The target is a BON domain-containing protein from the Rhizobium/Agrobacterium group, and the sequence shown may be only one domain of it. BON domains are small folds found in many bacterial proteins, often ones that work at membranes. The binder is a nanobody, a single antibody domain that makes contact mainly through three variable loops, CDR1, CDR2 and CDR3. Every structure and every effect on binding described here was computed, not measured at the bench. Residues in both chains are numbered sequentially along the sequences shown, so the nanobody numbers do not follow an antibody scheme.

Target sequence: MVFKAATFHGIAPTIESENAMRSALECEVANALAVAGGLDASDVTVTAVGQEIRLAGTVATSDEVRRASAVAEAMPGVRLVRNRILVG

Starting binder sequence: QVQLVESGGGLVQAGGSLRLSCVVSGSVFNVISMGWYRQAPGKQRELVAAIASRGDIVYVDSVKGRFTISKDNAKKTVYLQMNSLKPEDTADYFCNLKLLGGDVLLVWGQGTQVTVSS

The site on the target combines a stretch of helix with two loops. The helix offers R66, A70, V71, E73 and A74: a positive charge, a negative charge and small greasy residues between them. The loop that follows runs through M75, P76, G77, V78 and R79. A second loop, around G37, lies next to V35 at the end of another helix.

In the starting model, the binder's CDR2 lay along the target's helix. A52 packed on A70, V58 on A70 and V71, S53 hydrogen-bonded to E73 through both its backbone and its side chain, and D56 formed a salt bridge with R66. In CDR1, I32 packed on E73. CDR3 covered the loop after the helix, where K98 hydrogen-bonded to the backbone of E73, M75 and V78, D103 formed a salt bridge with R79, and L106 packed on P76. Framework residues completed the contact, among them L47 on A74, W108 on P76, and D61 and K64 on G37. This design was the first reference, the one against which changes were compared.

The first step was the mutation L106→K, late in CDR3, where the binder's leucine packed on the target's P76. The lysine variant was predicted to bind much more weakly, and the reference stayed as it was. The model gave no trustworthy placement for the new complex, so its contacts cannot be read. A greasy side chain had become a charged one, but nothing visible shows why that cost so much.

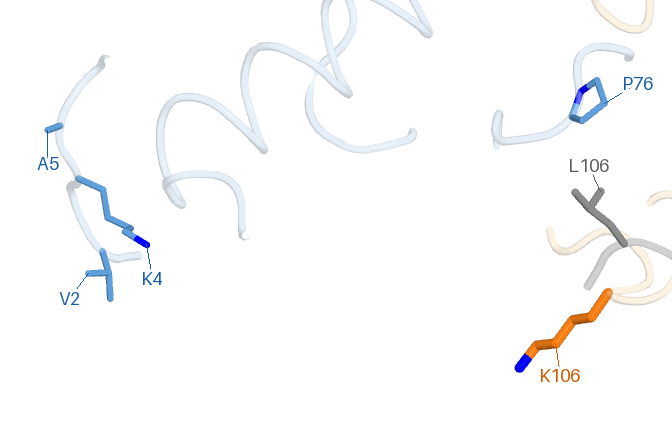
Close-up of L106→K, with the old side chain in gray, the new one in orange and the target's V2, K4, A5 and P76 in blue. In every panel, a dashed line is a polar contact in that particular model; the text follows the consensus of the predictions, so the two can differ.

The next step was A52→G in CDR2, which removed the small side chain that packed on the target's A70. The variant was predicted to bind much more tightly and became the new reference. G52 kept only slight contact with A70 and E73, while the binder's S33, in CDR1, now packed on E73. Perhaps the smaller residue let the neighboring parts of the binder settle closer to the helix.

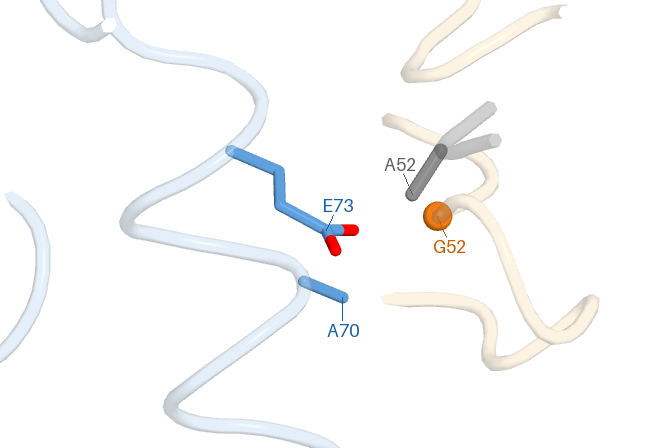
Close-up of A52→G, with the target's A70 and E73.

Two mutations came together in the following step, S33→T + G52→L. In the reference, S33 packed on the target's E73 and G52 only grazed A70 and E73. The pair was predicted to bind more weakly, and it was not kept. L52 did pack on A70 and E73, T33 moved its contact to A74, and K98 gained packing on P76. Against that, S53 lost both hydrogen bonds to E73, and D56 lost its packing on R66. The bulk of leucine may have crowded CDR2 away from its polar contacts, though the two mutations cannot be separated.

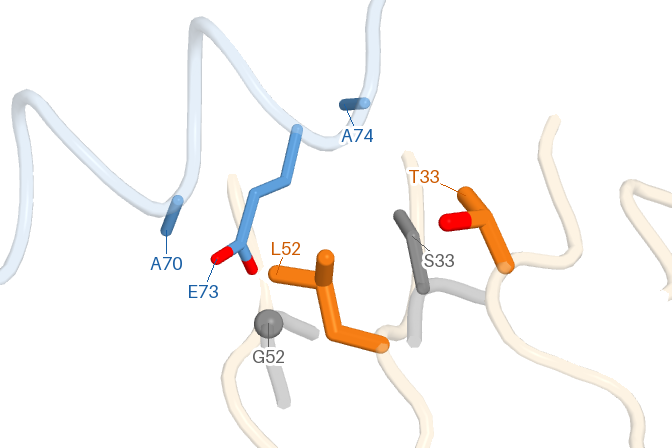
Close-up of S33→T + G52→L, with the target's A70, E73 and A74.

N96→D then changed the start of CDR3, where the asparagine made only slight contact with the target's A74. This variant too was expected to bind more weakly, and the reference was unchanged. D96 touched A74 just as lightly, but S33 no longer packed on E73, nor D61 on G37. A new negative charge near the target's own E73 is a plausible cause.

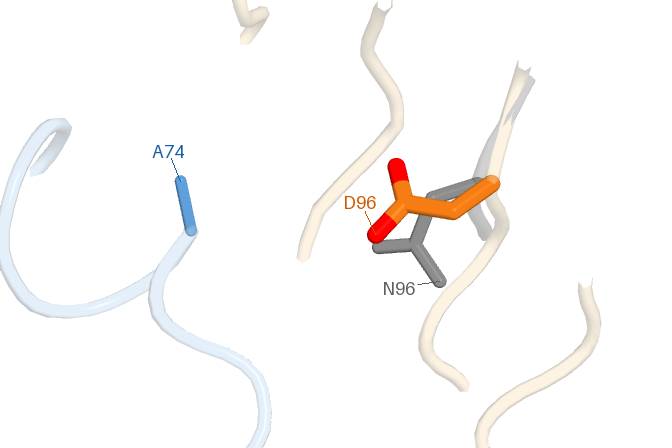
Close-up of N96→D, with the target's A74.

At D56→N, the mutation fell on the CDR2 aspartate that packed on the target's R66 and formed a salt bridge with it. Predicted binding became much weaker, and D56 was retained. The binder took up a different position on the target, with N56 hydrogen-bonded to N31. Asparagine is close to aspartate in size but carries no charge, so losing the salt bridge is the likely reason.

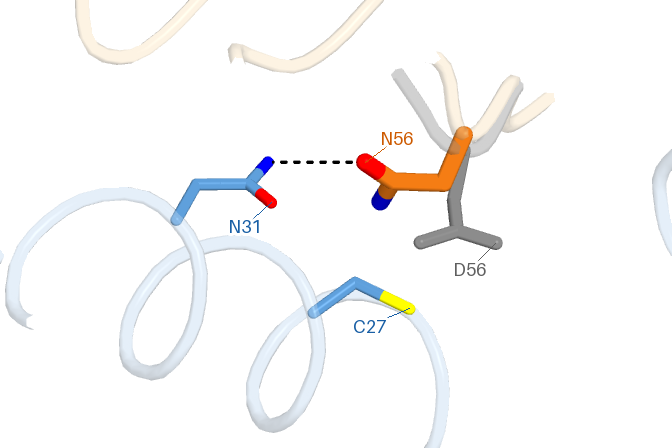
Close-up of D56→N, with the old binder laid onto the new pose and the target's C27 and N31 drawn.

The next step paired S33→K with I57→R. S33 packed on the target's E73, and I57, in CDR2, was only in light contact with R67. Together they were predicted to bind much more weakly, and neither was carried forward. No dependable arrangement of the complex emerged. An arginine beside the target's R67 would bring like charges together, which may have contributed, but the share of each mutation is unknown.

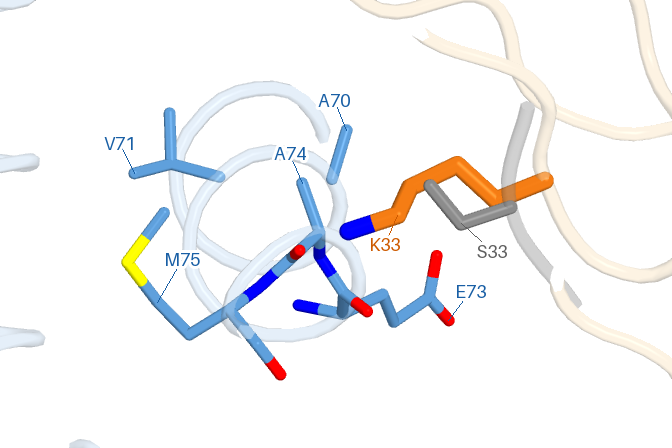
Close-up of S33→K, with the variant laid onto the earlier design's pose and the target's A70, V71, E73, A74 and M75 drawn.

L106→D returned to the CDR3 leucine that packed on the target's P76, this time with G52 already in place. The aspartate variant was modelled as a much weaker binder, so L106 remained in the reference. Once more the complex had no reliable placement, and the contacts offer no explanation.

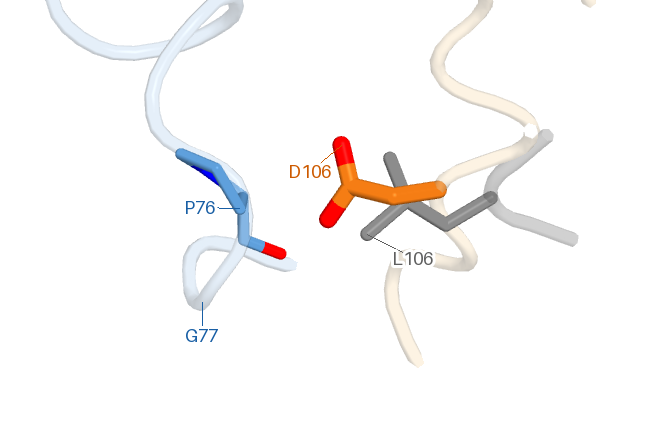
Close-up of L106→D, with the variant laid onto the earlier design's pose and the target's P76 and G77 drawn.

D103→G affected the middle of CDR3. In the starting design D103 had formed a salt bridge with the target's R79, but in the reference of this step it had no steady contact with the target. Removing it was nevertheless predicted to weaken binding greatly, and the aspartate stayed. The variant's position on the target could not be pinned down. Glycine cannot offer the negative charge that could pair with R79, which may be part of the reason.

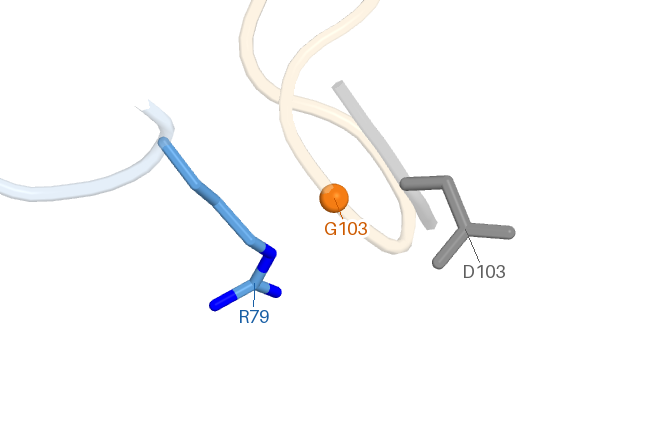
Close-up of D103→G, with the variant laid onto the earlier design's pose and the target's R79 drawn.

Next came D56→S + G102→M. D56 held the target's R66 through packing and a salt bridge, while G102, in CDR3, made slight contact with R79. The double variant was predicted to bind much more weakly, and the reference did not change. No contacts could be assigned with confidence. Serine has no charge to offer R66, which fits the result, but the methionine may have played a part as well.

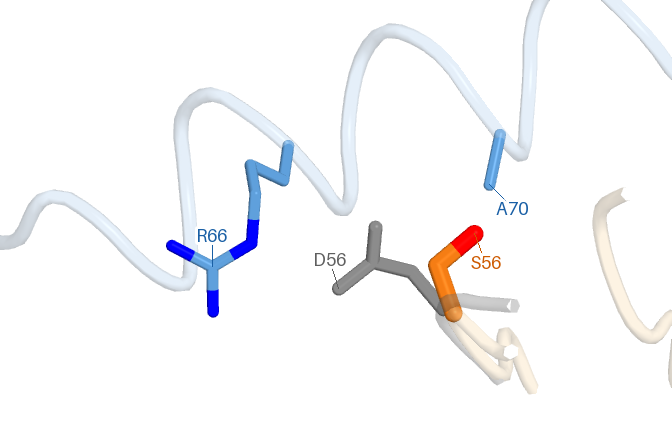
Close-up of D56→S, with the variant laid onto the earlier design's pose and the target's R66 and A70 drawn.

D56→E kept the negative charge at this CDR2 position but made the side chain longer. The aspartate it replaced both packed on the target's R66 and formed a salt bridge with it. Even so, much weaker binding was predicted, and D56 was kept. The binder again settled elsewhere on the target, with E56 only grazing N31. It appears that charge alone was not enough here and that the shorter side chain suited the site better.

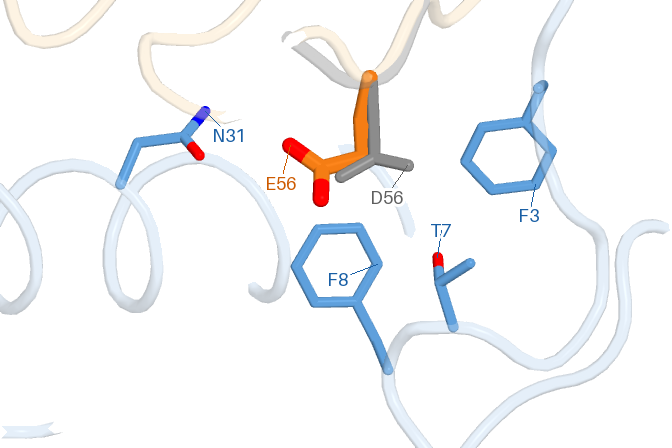
Close-up of D56→E, with the old binder laid onto the new pose and the target's F3, T7, F8 and N31 drawn.

The following step joined two CDR3 mutations, N96→Y + G101→L. N96 touched the target's A74 only lightly, and G101 had no steady contact with the target. The pair was predicted to bind more tightly and became the new reference. Y96 now packed on A74, while L101 still had no steady contact. The larger aromatic surface against alanine is a reasonable explanation, although any contribution from L101 is not isolated.

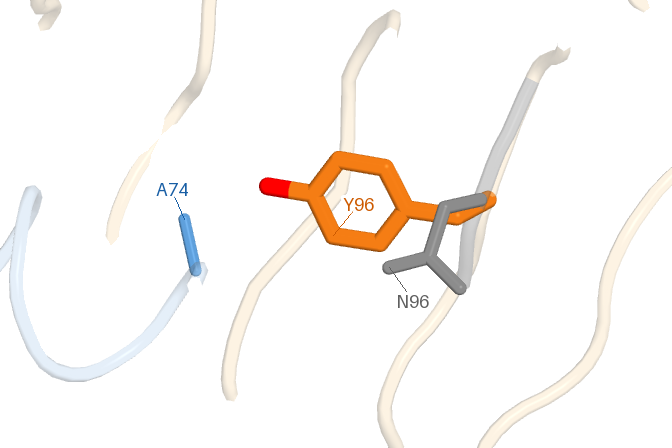
Close-up of N96→Y, with the target's A74.

G52→D + S53→D placed two acids side by side in CDR2. G52 made slight contact with the target's A70 and E73, and S53 hydrogen-bonded to E73 through both backbone and side chain. Much weaker binding was predicted, and both original residues stayed. The complex had no well-defined arrangement to inspect. Repulsion between the new acids and E73 is the probable problem, but the two cannot be told apart.

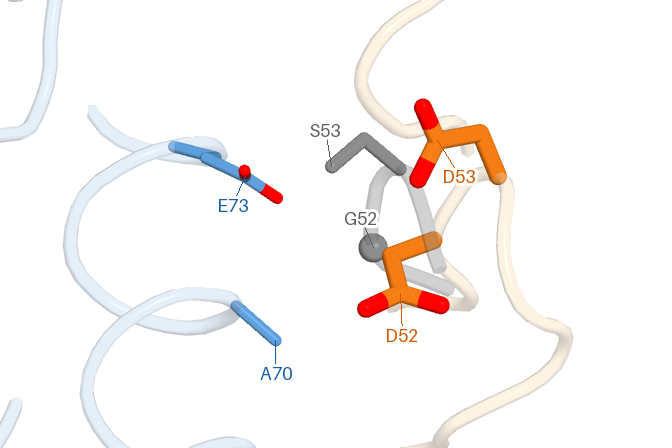
Close-up of G52→D + S53→D, with the variant laid onto the earlier design's pose and the target's A70 and E73 drawn.

With D56→Y, an aromatic residue replaced the aspartate that packed on and salt-bridged the target's R66. The variant was predicted to bind much more weakly, leaving the reference in place. Its placement was too uncertain to show what Y56 touched. Tyrosine is bulkier and uncharged, so it could not replace the salt bridge.

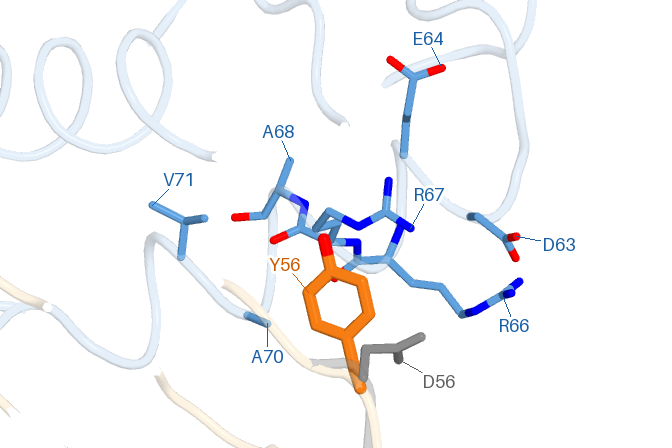
Close-up of D56→Y, with the variant laid onto the earlier design's pose and the target's D63, E64, R66, R67, A68, A70 and V71 drawn.

The same tyrosine appeared again in G52→S + D56→Y, now beside a serine in place of the glycine that grazed the target's A70 and E73. D56 had the same packing and salt bridge to R66 as before. This pair, too, was modelled as binding much more weakly and was dropped. Y56 packed on A24, L25 and E28, and S52 hydrogen-bonded to E28, while S53 lost its hydrogen bonds to E73 and D61 its packing on G37. The new contacts evidently did not make up for those lost, including the charge pairing with R66.

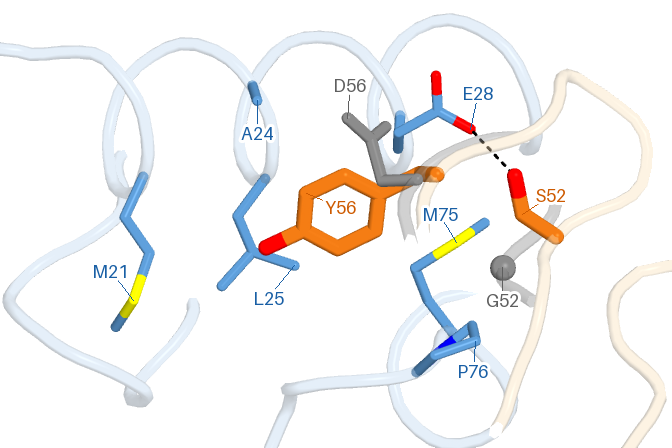
Close-up of G52→S + D56→Y, with the old binder laid onto the new pose and the target's M21, A24, L25, E28, M75 and P76 drawn.

L106→K was then made again, in a reference that now carried G52, Y96 and L101. As before, the leucine packed on the target's P76. This time predicted binding was about the same, and the reference was left unchanged. K106 packed on P76 and also hydrogen-bonded to its backbone. Lysine's long carbon chain can rest on proline while its charged end makes a polar contact, which may be why little was gained or lost.

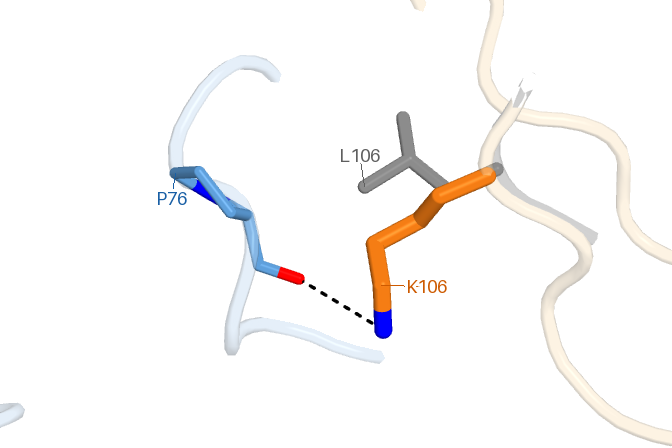
Close-up of L106→K, with the target's P76.

D56→E + Y96→S changed CDR2 and CDR3 together. D56 held the target's R66, and Y96 packed on A74. The double variant was predicted to bind much more weakly, and the reference kept both residues. Its contacts could not be determined. Serine gives up the aromatic surface against A74, but glutamate at position 56 had already done poorly alone, so the loss cannot be divided between them.

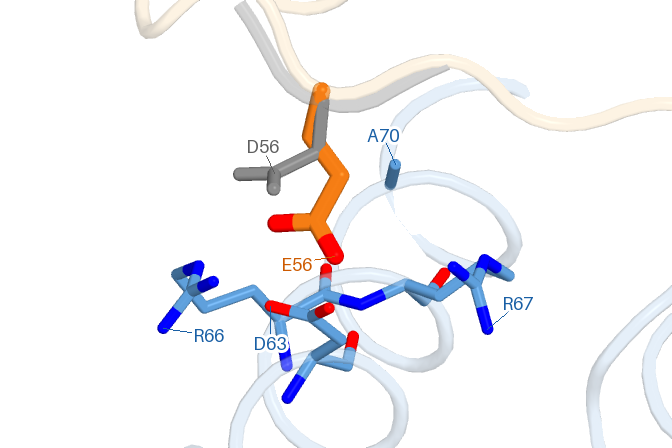
Close-up of D56→E, with the variant laid onto the earlier design's pose and the target's D63, R66, R67 and A70 drawn.

L106→D also came back, in the reference with G52, Y96 and L101, where the leucine still packed on the target's P76. Here the aspartate variant was predicted to bind more tightly, and it became the new reference. D106 kept the packing on P76 and added a hydrogen bond to the backbone of G77. Nearby, K98 gained packing on E73 but lost its hydrogen bond to that residue's backbone. The added polar contact at G77 probably helped.

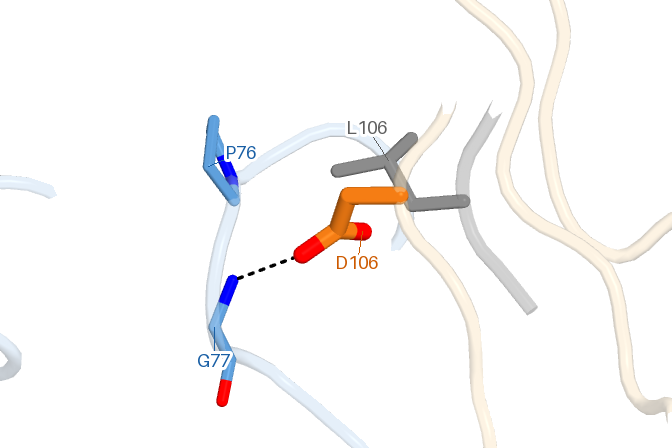
Close-up of L106→D, with the target's P76 and G77.

Y96→N restored the original asparagine at the start of CDR3 while L101 and D106 stayed in place. The tyrosine it replaced packed on the target's A74. The variant was predicted to bind much more weakly, and Y96 was retained. No credible placement of the complex was found. The smaller asparagine has no aromatic ring to cover A74, which likely accounts for at least part of the loss.

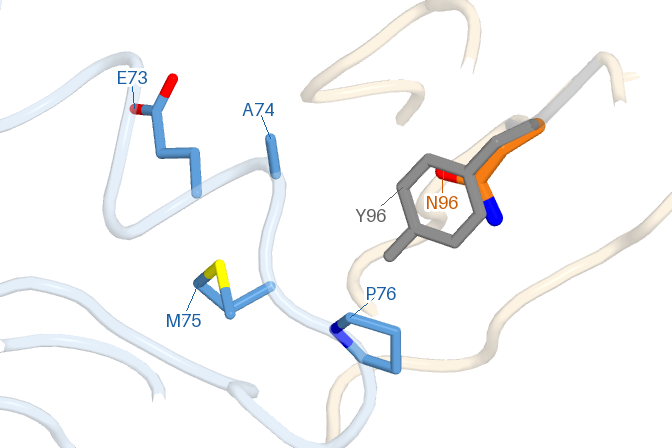
Close-up of Y96→N, with the variant laid onto the earlier design's pose and the target's E73, A74, M75 and P76 drawn.

The best design overall was therefore the one reached with L106→D. It differs from the start by A52→G, N96→Y, G101→L and L106→D, and it is predicted to bind much more tightly than the starting design.

Best binder sequence: QVQLVESGGGLVQAGGSLRLSCVVSGSVFNVISMGWYRQAPGKQRELVAAIGSRGDIVYVDSVKGRFTISKDNAKKTVYLQMNSLKPEDTADYFCYLKLLLGDVLDVWGQGTQVTVSS

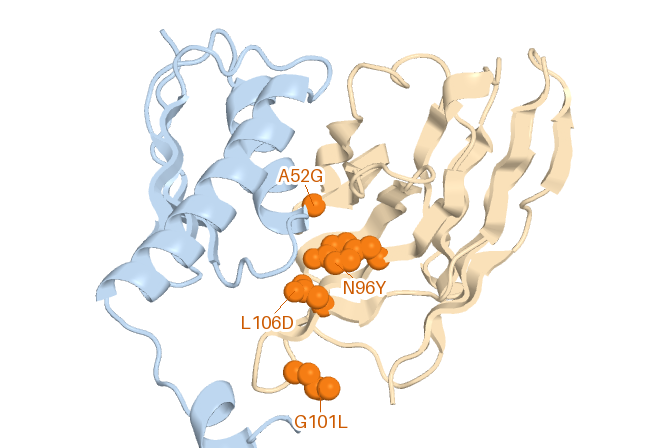
The whole final complex, with the target in pale blue, the binder in pale orange and the side chains that differ from the start as orange spheres.

What this target appears to want, as far as the predictions go, is a binder that matches the charges on its helix and lies close to the small residues between them. The clearest demand is at binder position 56, facing the target's R66. Aspartate is favored there: asparagine, glutamate and tyrosine each did much worse alone, so both the negative charge and the short side chain seem to matter. Serine also did much worse, though only alongside another mutation.

Position 52, close to A70 and E73, favors glycine. Alanine was predicted to be much weaker, and leucine, aspartate and serine all did worse, though each was tested only with a partner. Beside it, the predictions favor keeping S53, whose backbone and side chain both hydrogen-bond to E73, and S33, which packs on the same residue. The changes tried at these two serines always came in pairs, so that advice is less certain.

In CDR3, position 96 favors an aromatic residue against A74. Returning tyrosine to asparagine in the later design was predicted to be very costly, although the original gain came together with G101→L. D103 is worth keeping for its salt bridge with R79. K98 was never varied, but in the final model it packs on E73 and hydrogen-bonds to the backbone of M75 and V78.

Position 106, by P76 and G77, depends on its surroundings. Aspartate was predicted to be much weaker before Y96 and L101 were present and better afterwards, while lysine went from much weaker to neutral as the rest of the design changed. A mutation that fails in one background may therefore deserve another look in a later one. The framework contacts, such as L47 on A74, V60 on V35, D61 and K64 on G37, and W108 on P76, were never tested by mutation, so their importance is inferred from the model alone.

The predictions advise against bulk at position 52, against losing the negative charge at position 56 and, more tentatively, against extra acids close to E73 or extra positive charge beside R67.